Side-chain requirements of a minibinder directed at a bacterial universal stress protein

The target, a bacterial universal stress protein, has the sequence: MAELATSSDEVREYAVAARQKTQGGIILVPVDFSAHSEAALLAAAGYAEAMSASLVVLHVVHDPGEMPGYYSKLIKKKRVTRIQDMAAEAFDQFMEQGIDESGGSVALKEAGRLMVRGLPVTRILEVVEHLEPMMVVMGSQGRTGLKHFVIGSKATQIVQLCPVPVTIVKTQGFKG

The starting design, a minibinder of 64 residues, has the sequence: MEIEVEVYFFFNPKKKKKIEKFLLSMIKRLTNYLKNGKGPPKFKEYIYSFVRALKKIFLKEKKK

Modelled complex:
Amino acid sequence: MAELATSSDEVREYAVAARQKTQGGIILVPVDFSAHSEAALLAAAGYAEAMSASLVVLHVVHDPGEMPGYYSKLIKKKRVTRIQDMAAEAFDQFMEQGIDESGGSVALKEAGRLMVRGLPVTRILEVVEHLEPMMVVMGSQGRTGLKHFVIGSKATQIVQLCPVPVTIVKTQGFKG
Amino acid sequence: MEIEVEVYFFFNPKKKKKIEKFLLSMIKRLTNYLKNGKGPPKFKEYIYSFVRALKKIFLKEKKK
Repeated sequence: MAELATSSDEVREYAVAARQKTQGGIILVPVDFSAHSEAALLAAAGYAEAMSASLVVLHVVHDPGEMPGYYSKLIKKKRVTRIQDMAAEAFDQFMEQGIDESGGSVALKEAGRLMVRGLPVTRILEVVEHLEPMMVVMGSQGRTGLKHFVIGSKATQIVQLCPVPVTIVKTQGFKG
Repeated sequence: MEIEVEVYFFFNPKKKKKIEKFLLSMIKRLTNYLKNGKGPPKFKEYIYSFVRALKKIFLKEKKK
């Protein structure tokens, strides 16, 4: 079951616990449930097994948009709760699919599952700061990526800004 | 299902010495898994692609 962190303090608390549990270090896998992130997940699971490392799989629940004034605050709160529930369900299905495709990988079954709210690049870098993974493994493109781009804008920003190594996984011939 | 994957590894070049030890350790562990690991064939394919990417980082320096 994915854990939702709604503040920087909750991210830090999660990270402390995860770092205390691991013996071989942590590989962080940001996912948006796309086919590219599924490939990154499976690759990271293989790397984690080979290196005796732990996985933390991260999904950033994106804010649904801007609404003016008092009315937007009320609607935003109700909408945020429903989006979080949908994201949690999608996360579970995504992980079950990965576990099935891997033949029951222990690294995936034991992976930490973390959800945060906000902008993907900002939140990923915040999680990296607290979690101190040995590396980040992510897909070359996300749900909205264009076929003609080699690496999507989010991945490019992470590569530029992330203080730990970043491994980008790109699938050829894939149709998402 | 056959999926060909490309793997790219990025790191801060100012920390190359520190990363170099990490890279060599990874290559050693990943290569051992390719020989002796019990994981599914798909994992070995992803690992092989990663080892190739990591070794390319050192390729130019071995020619000297």

The site has two adjoining parts. One is the target strand running from Val166 to Thr171, with which the binder's strand pairs through backbone hydrogen bonds, close to target Ile151, Val159 and Pro165. The other is the target helix spanning Ala39 to Met51, which, together with target Met135, faces the binder's two helices. All structures and changes in binding described here come from a computational model, and none has been measured. Each round makes substitutions in the reference, the best design up to that point.

Round 1 introduces F43H and F50N, and the predicted effect is strongly detrimental. Both positions lie on the binder's second helix. Phe43 covers target Ala45, Gly46, Glu49, Ser102 and Ser105, whereas histidine only grazes target Leu42 and Ser102. Binder Phe50 reaches target Tyr47, Met135 and Thr167, of which asparagine retains Tyr47 alone. Smaller, more polar side chains probably leave these surfaces poorly covered.

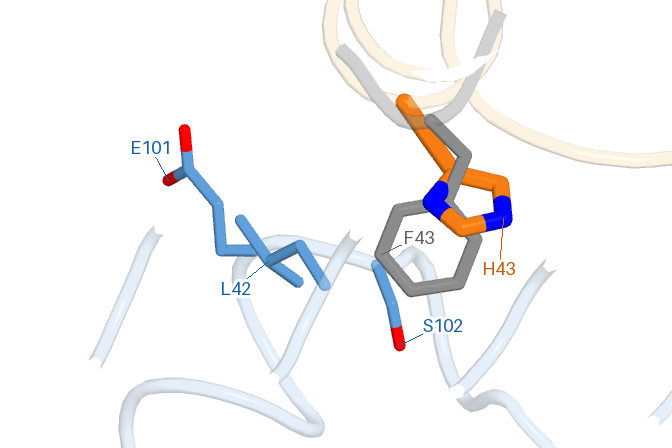
F43H near target Leu42, Glu101 and Ser102, with the old binder overlaid on the new pose, the old side chain gray, the new one orange and target residues blue. The close-ups each come from a single predicted structure, whose polar contacts are dashed; the discussion ignores those that don't recur across predictions.

In round 2, E4N and F10L together likely disfavor complex formation. Phe10, on the binder's strand, rests against target Ile151, Val159 and Ile168 and forms a backbone hydrogen bond with Val166. Leucine gives these up and meets target Cys162 instead. In the binder's opening loop, the backbone bond of position 4 moves from target Gln172 to Lys170, suggesting a disturbed strand pairing.

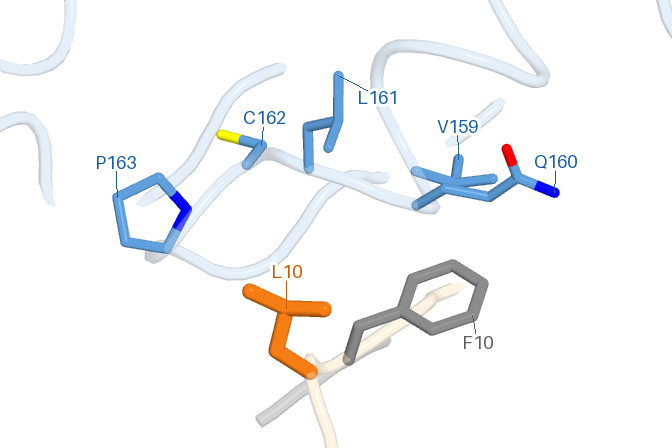
F10L near target Val159, Cys162 and Pro163, with the old binder overlaid on the new pose.

The pair in round 3, M1Q and Y46F, is predicted to be favorable for binding. Binder position 1 has no stable contact before or after. On the second helix, Phe46 keeps the tyrosine's contacts with target Leu42 and Ala43 and its backbone bond to Tyr47, and adds target Ala39 and Val169. A ring without a hydroxyl plausibly suits this nonpolar recess better, although neither substitution is tested alone. Both are carried forward in the new reference.

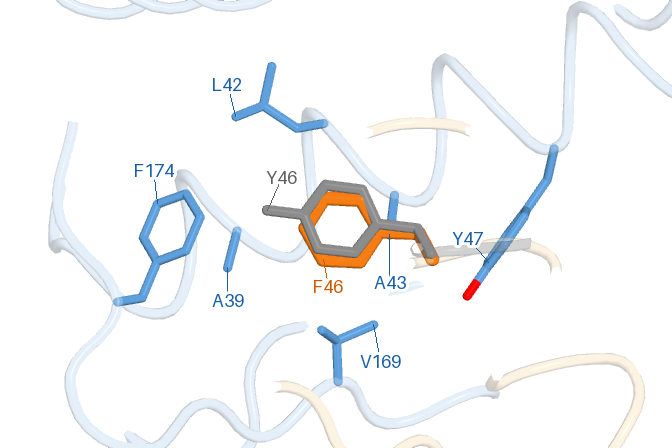
Y46F among target Ala39, Leu42, Ala43, Tyr47 and Val169.

When F10P, R29K and F43I enter the reference in round 4, predicted binding declines. Proline lacks the amide hydrogen used in strand pairing, and binder Pro10 leaves the bond to target Val166 for contacts with Pro163, Val164 and Pro165. The pose shifts, and the binder's strand slips by two residues. Binder Ile43 touches only target Leu42, while Lys29, on the first helix, loses the arginine's hydrogen bond to the backbone of target Met51.

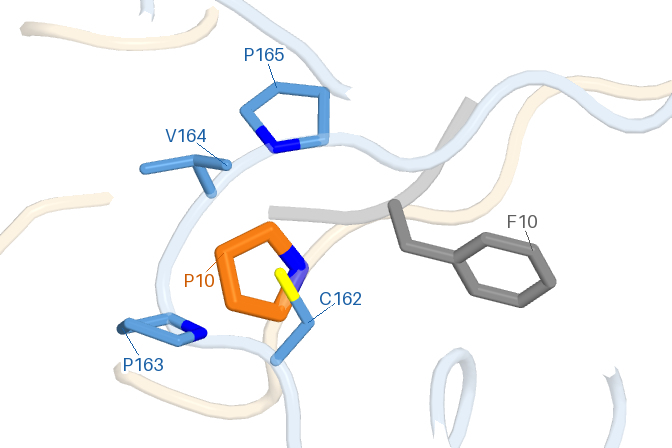
F10P beside target Pro163, Val164 and Pro165, with the old binder overlaid on the new pose.

Round 5 concerns E6K and F46L, which are expected to impair binding severely. On the binder's strand, Lys6 keeps the backbone bond to target Lys170 and touches Phe149, but cannot form the glutamate's salt bridge with Lys170. Binder Leu46 still meets target Leu42 and Ala43 but loses Ala39, Val169 and the bond to Tyr47. Leucine is hydrophobic, but appears too small to fill the recess.

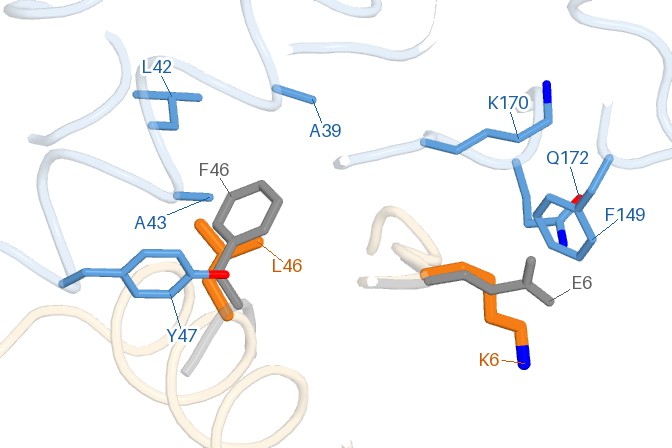
F46L and E6K with target Ala39, Leu42, Ala43, Phe149 and Lys170.

For round 6, with E6R, F43L and F46R, the prediction is weaker binding. Binder Arg6 also keeps the backbone bond without the salt bridge, and Leu43 preserves most of the ring's contacts but not target Ser105. Binder Arg46 donates a hydrogen bond to the backbone of target Ala39 yet loses Val169. That bond may be poor compensation for placing a charge in nonpolar surroundings.

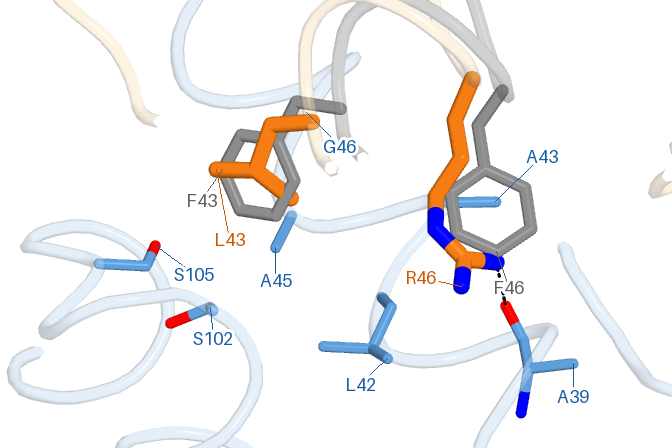
F43L and F46R with target Ala39, Leu42, Ala43, Gly46 and Ser102.

Round 7 evaluates Y8F and F10Y, and the computed effect is inconsequential. Both strand positions remain aromatic and keep their backbone bonds, to target Ile168 and Val166 respectively. Binder Phe8 loses side-chain contact with target Val150 and Ile168, and Tyr10 loses Ile151 while holding Val159 and Ile168. With the pairing intact, these small losses seem tolerable. The reference is unchanged.

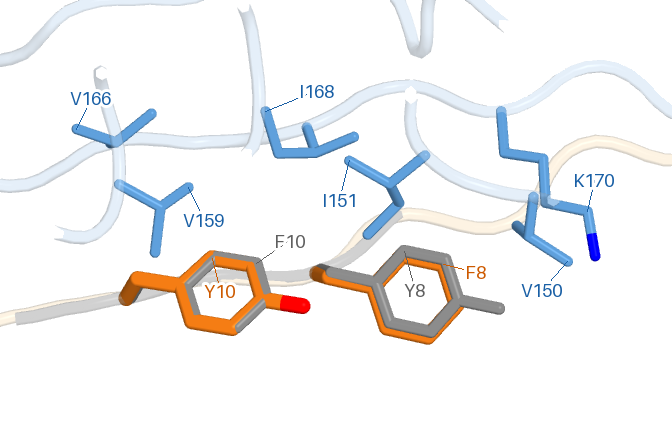
F10Y and Y8F with target Val150, Ile151, Val159, Val166 and Ile168.

In round 8, I19V, P40E and K42M likely work against complex formation. On the binder's first helix, valine loses the isoleucine's faint contact with target Pro165, while Glu40, in a loop, sits more firmly against target Ser102. On the second helix, Met42 trades the lysine's salt bridge with target Glu101 and its contact with Phe174 for contact with target Leu42. The missing charge pair is one possible cause.

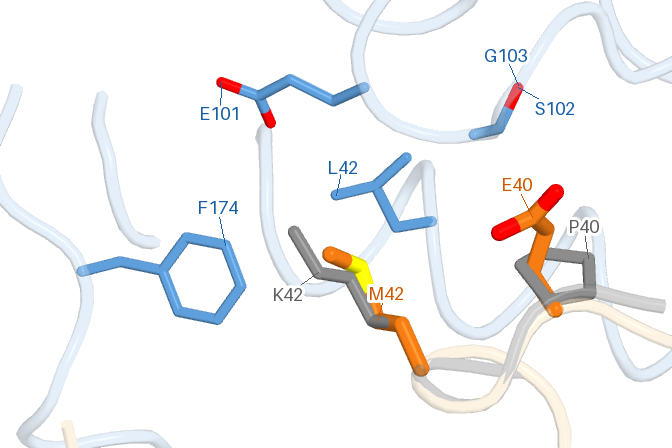
K42M and P40E with target Leu42, Glu101, Ser102 and Phe174.

The round 9 combination of V5L, K42I and F43I is modelled as unfavorable for binding. On the binder's strand, Leu5 loses the valine's contact with target Thr171. Binder Ile42 cannot form the salt bridge with target Glu101, and Ile43 retains only target Gly46. A glycine leaves a flat patch on a helix, which a ring probably covers better than a branched side chain does.

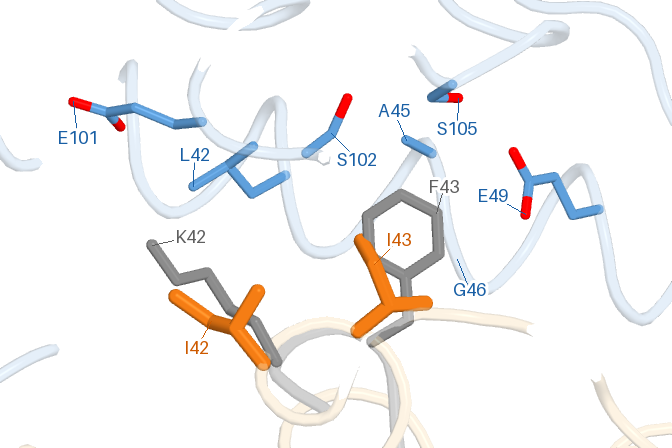
F43I and K42I with target Gly46, Glu49, Glu101 and Ser102.

With E4M, K15R and Y33T introduced in round 10, predicted binding falls sharply. The binder's loop positions change little, as Met4 keeps the backbone bond to target Gln172 and Arg15 remains marginal to target Pro163. The clearer change is on the first helix, where Tyr33 lies against target Glu49 and Ala50 and hydrogen-bonds to Glu49. Threonine seems too short to do the same, and binder Phe43 also loses target Glu49 and Ser105.

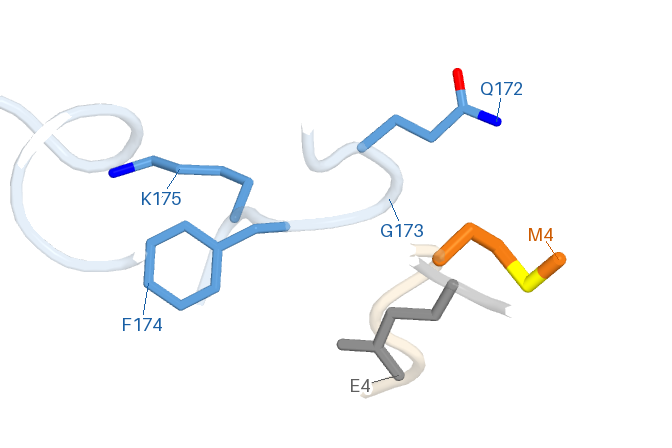
E4M beside target Gln172, Gly173 and Phe174.

Round 11 brings together E2H, F22L and R29K, which are expected to improve binding. Binder position 2 has no stable contact in either form. On the first helix, Leu22 touches target Met134 more lightly than phenylalanine does, and Lys29 stays against target Met51 without the arginine's hydrogen bond. Binder Glu4 gains contact with target Gln172, but the contacts do not readily explain the result. All three substitutions pass into the new reference.

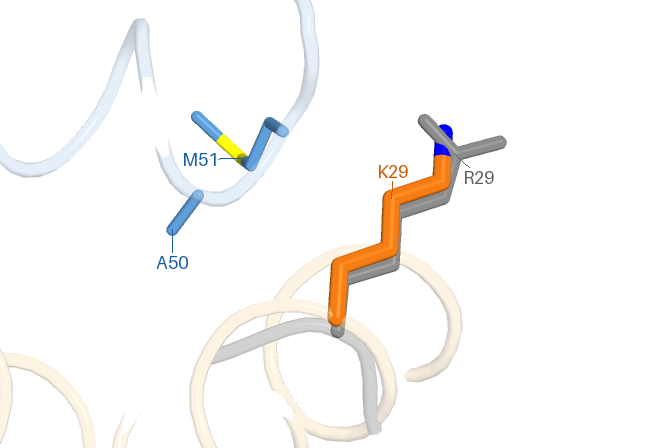
R29K beside target Ala50 and Met51.

For E6R, F10P and F43I in round 12, the forecast is poorer binding. Binder Pro10 again moves to target Pro163 through Pro165, and Ile43 touches only target Leu42. The pose shifts, so that binder position 6 pairs with target Ile168 in place of Lys170, and Tyr8 loses its bond to Ile168. This repeats the slippage of round 4.

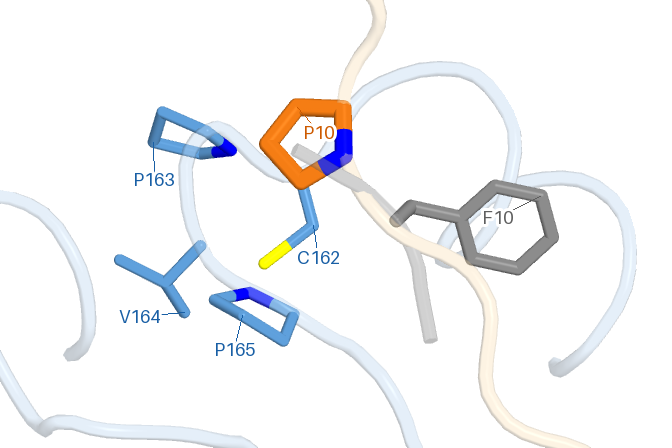
F10P near target Cys162 through Pro165, with the old binder overlaid on the new pose.

Round 13 tests I3V and F10P, with a detrimental predicted result. Binder Val3 loses the isoleucine's contact with target Thr171, and Pro10 once more abandons target Ile151, Val159, Val166 and Ile168. The strand slips even though binder Phe43 is retained, which points to the proline as the probable common cause.

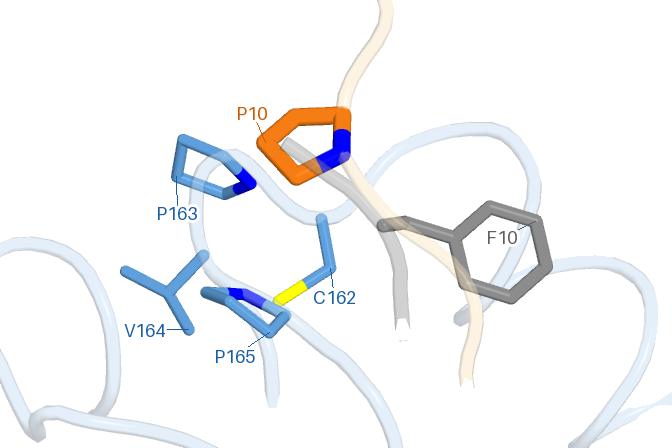
F10P with target Pro163, Val164 and Pro165, the old binder again overlaid on the new pose.

In round 14, E6R, Y8F and K63A likely leave complex formation unaffected. Binder Arg6 keeps the backbone bond to target Lys170, with which Glu6 makes no salt bridge in the current reference. Binder Phe8 preserves both its bond and its contact with target Ile168, and position 63 has no stable contact. A positive charge at position 6 therefore appears acceptable and may not explain the earlier declines. The reference stands.

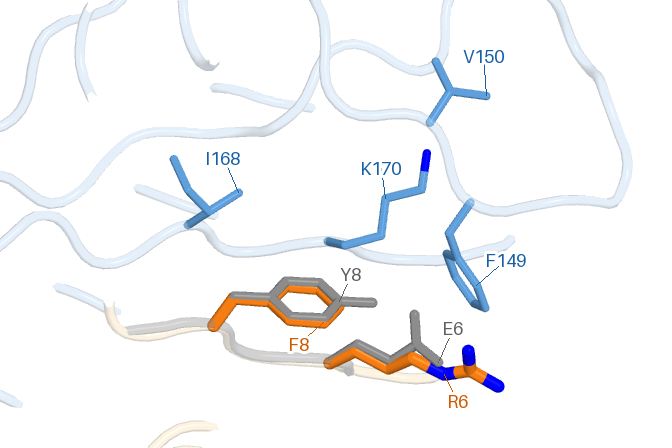
Y8F and E6R with target Phe149, Val150, Ile168 and Lys170.

The round 15 set of Y8M, F9L and F50V is predicted to be unfavorable. Binder Met8 keeps the strand bond and adds target Val150 and Ile151, but Leu9 only skims target Pro165, against which the phenylalanine rests. Binder Val50 retains target Tyr47 while losing Met135 and Thr167, and Tyr33 loses target Glu49 and Ala50. These losses apparently outweigh what the methionine adds.

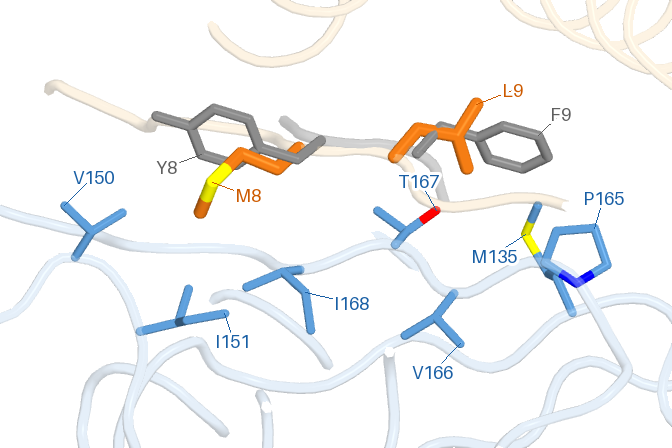
Y8M and F9L with target Val150, Ile151, Pro165 and Ile168.

Once V7Y, I19T and L30I are introduced in round 16, modelled binding drops steeply. On the binder's strand, Tyr7 reaches target Ala43, Thr167 and Val169, where valine makes only slight contacts. On the first helix, Thr19 loosens from target Pro165, and Ile30 exchanges target Tyr47 and Met51 for Ala50. Binder Phe46 and Ile47 also lose their interactions with target Tyr47, so the added ring may be crowding the second helix.

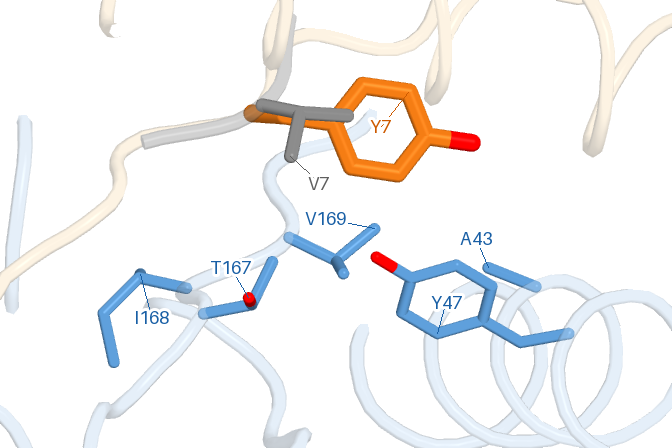
V7Y among target Ala43, Tyr47, Thr167 and Val169.

Round 17 examines V7A, F43L and F50I, which are expected to impair binding greatly. Binder Ala7 makes only faint contact with target Ile168. Binder Leu43 keeps just target Gly46, less than it held in round 6, and Ile50 keeps just target Tyr47. Like asparagine and valine, isoleucine fails to reach target Met135 and Thr167, which suggests that position 50 needs size as well as hydrophobicity.

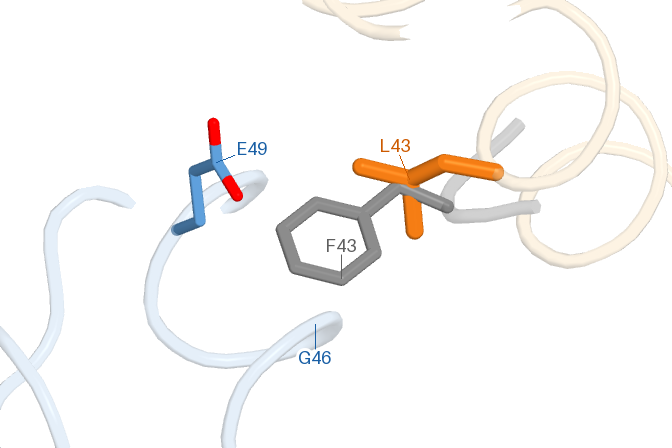
F43L beside target Gly46 and Glu49, with the old binder overlaid on the new pose.

For round 18, with F10P, N12H and F43I, the prediction is much weaker binding. Binder position 12, in a loop, has no stable contact with either side chain. Binder Pro10 and Ile43 reproduce the shifted pose and slipped strand of rounds 4 and 12. The contacts do not show why the penalty is larger here.

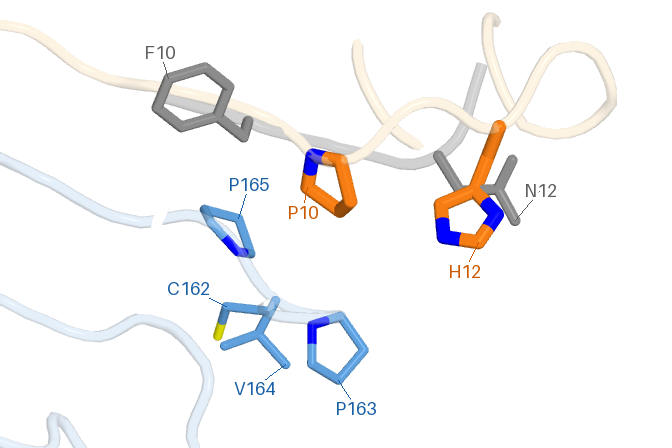
F10P and N12H with target Cys162 through Pro165, the old binder overlaid on the new pose.

Round 19 assesses E6Y, Y8V and M26R, and the computed effect is strongly detrimental. Binder Tyr6 lies against target Lys170 and Val8 brushes target Ile168, but both backbone bonds are gone. On the first helix, Arg26 keeps target Met51 and hydrogen-bonds to the backbone of target Gly24, while losing the methionine's contact with Met135. Broken strand pairing and a charge at a nonpolar patch could both contribute.

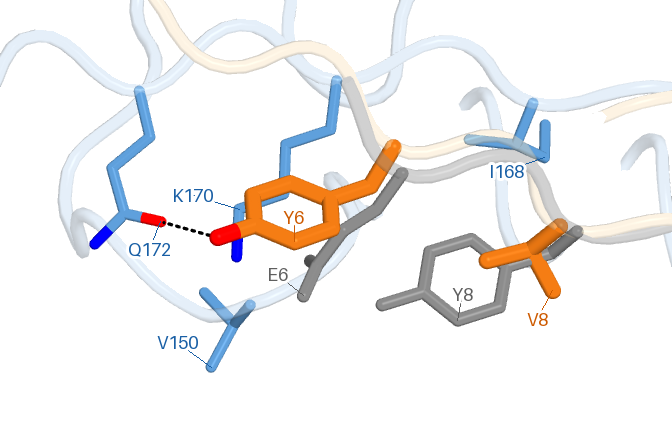
E6Y and Y8V with target Val150, Ile168, Lys170 and Gln172.

The best design overall is the reference from round 11, which carries M1Q, E2H, F22L, R29K and Y46F. It is predicted to bind far better than the starting design, and its interface is modelled with confidence.

Its sequence is: QHIEVEVYFFFNPKKKKKIEKLLLSMIKKLTNYLKNGKGPPKFKEFIYSFVRALKKIFLKEKKK

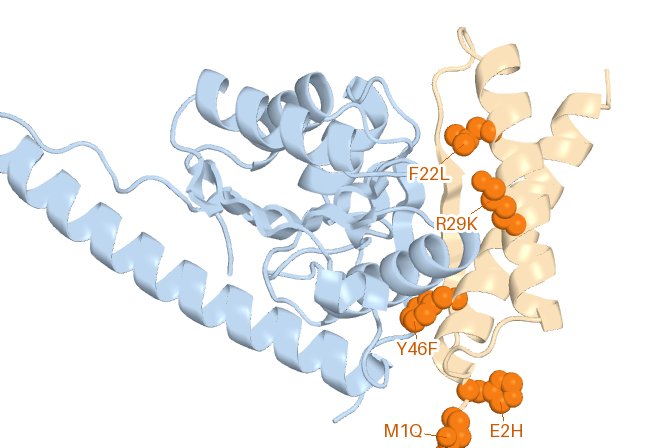
The final complex, with the target pale blue, the binder pale orange and the side chains that differ from the start shown as orange spheres.

Since the substitutions always come in groups, the requirements of single positions remain inferences. The predictions favor a binder whose strand stays in register, with the backbones of positions 4, 6, 8 and 10 bonded to target Gln172, Lys170, Ile168 and Val166. Position 6 can be acidic or basic, and positions 8 and 10 accept phenylalanine or tyrosine, with the ring at 10 lying against target Val159 and Ile168. On the binder's second helix, they favor phenylalanine at 43 over target Gly46, at 46 in the recess formed by target Leu42, Ala43 and Val169, and at 50 against target Tyr47, Met135 and Thr167.

More tentatively, they favor keeping binder Lys42 near target Glu101, Tyr33 beside target Glu49, and the nonpolar Met26 and Leu30 against target Met51. The changes to avoid are proline at binder position 10, smaller or charged replacements for the rings of the second helix, and probably a bulky side chain at position 7.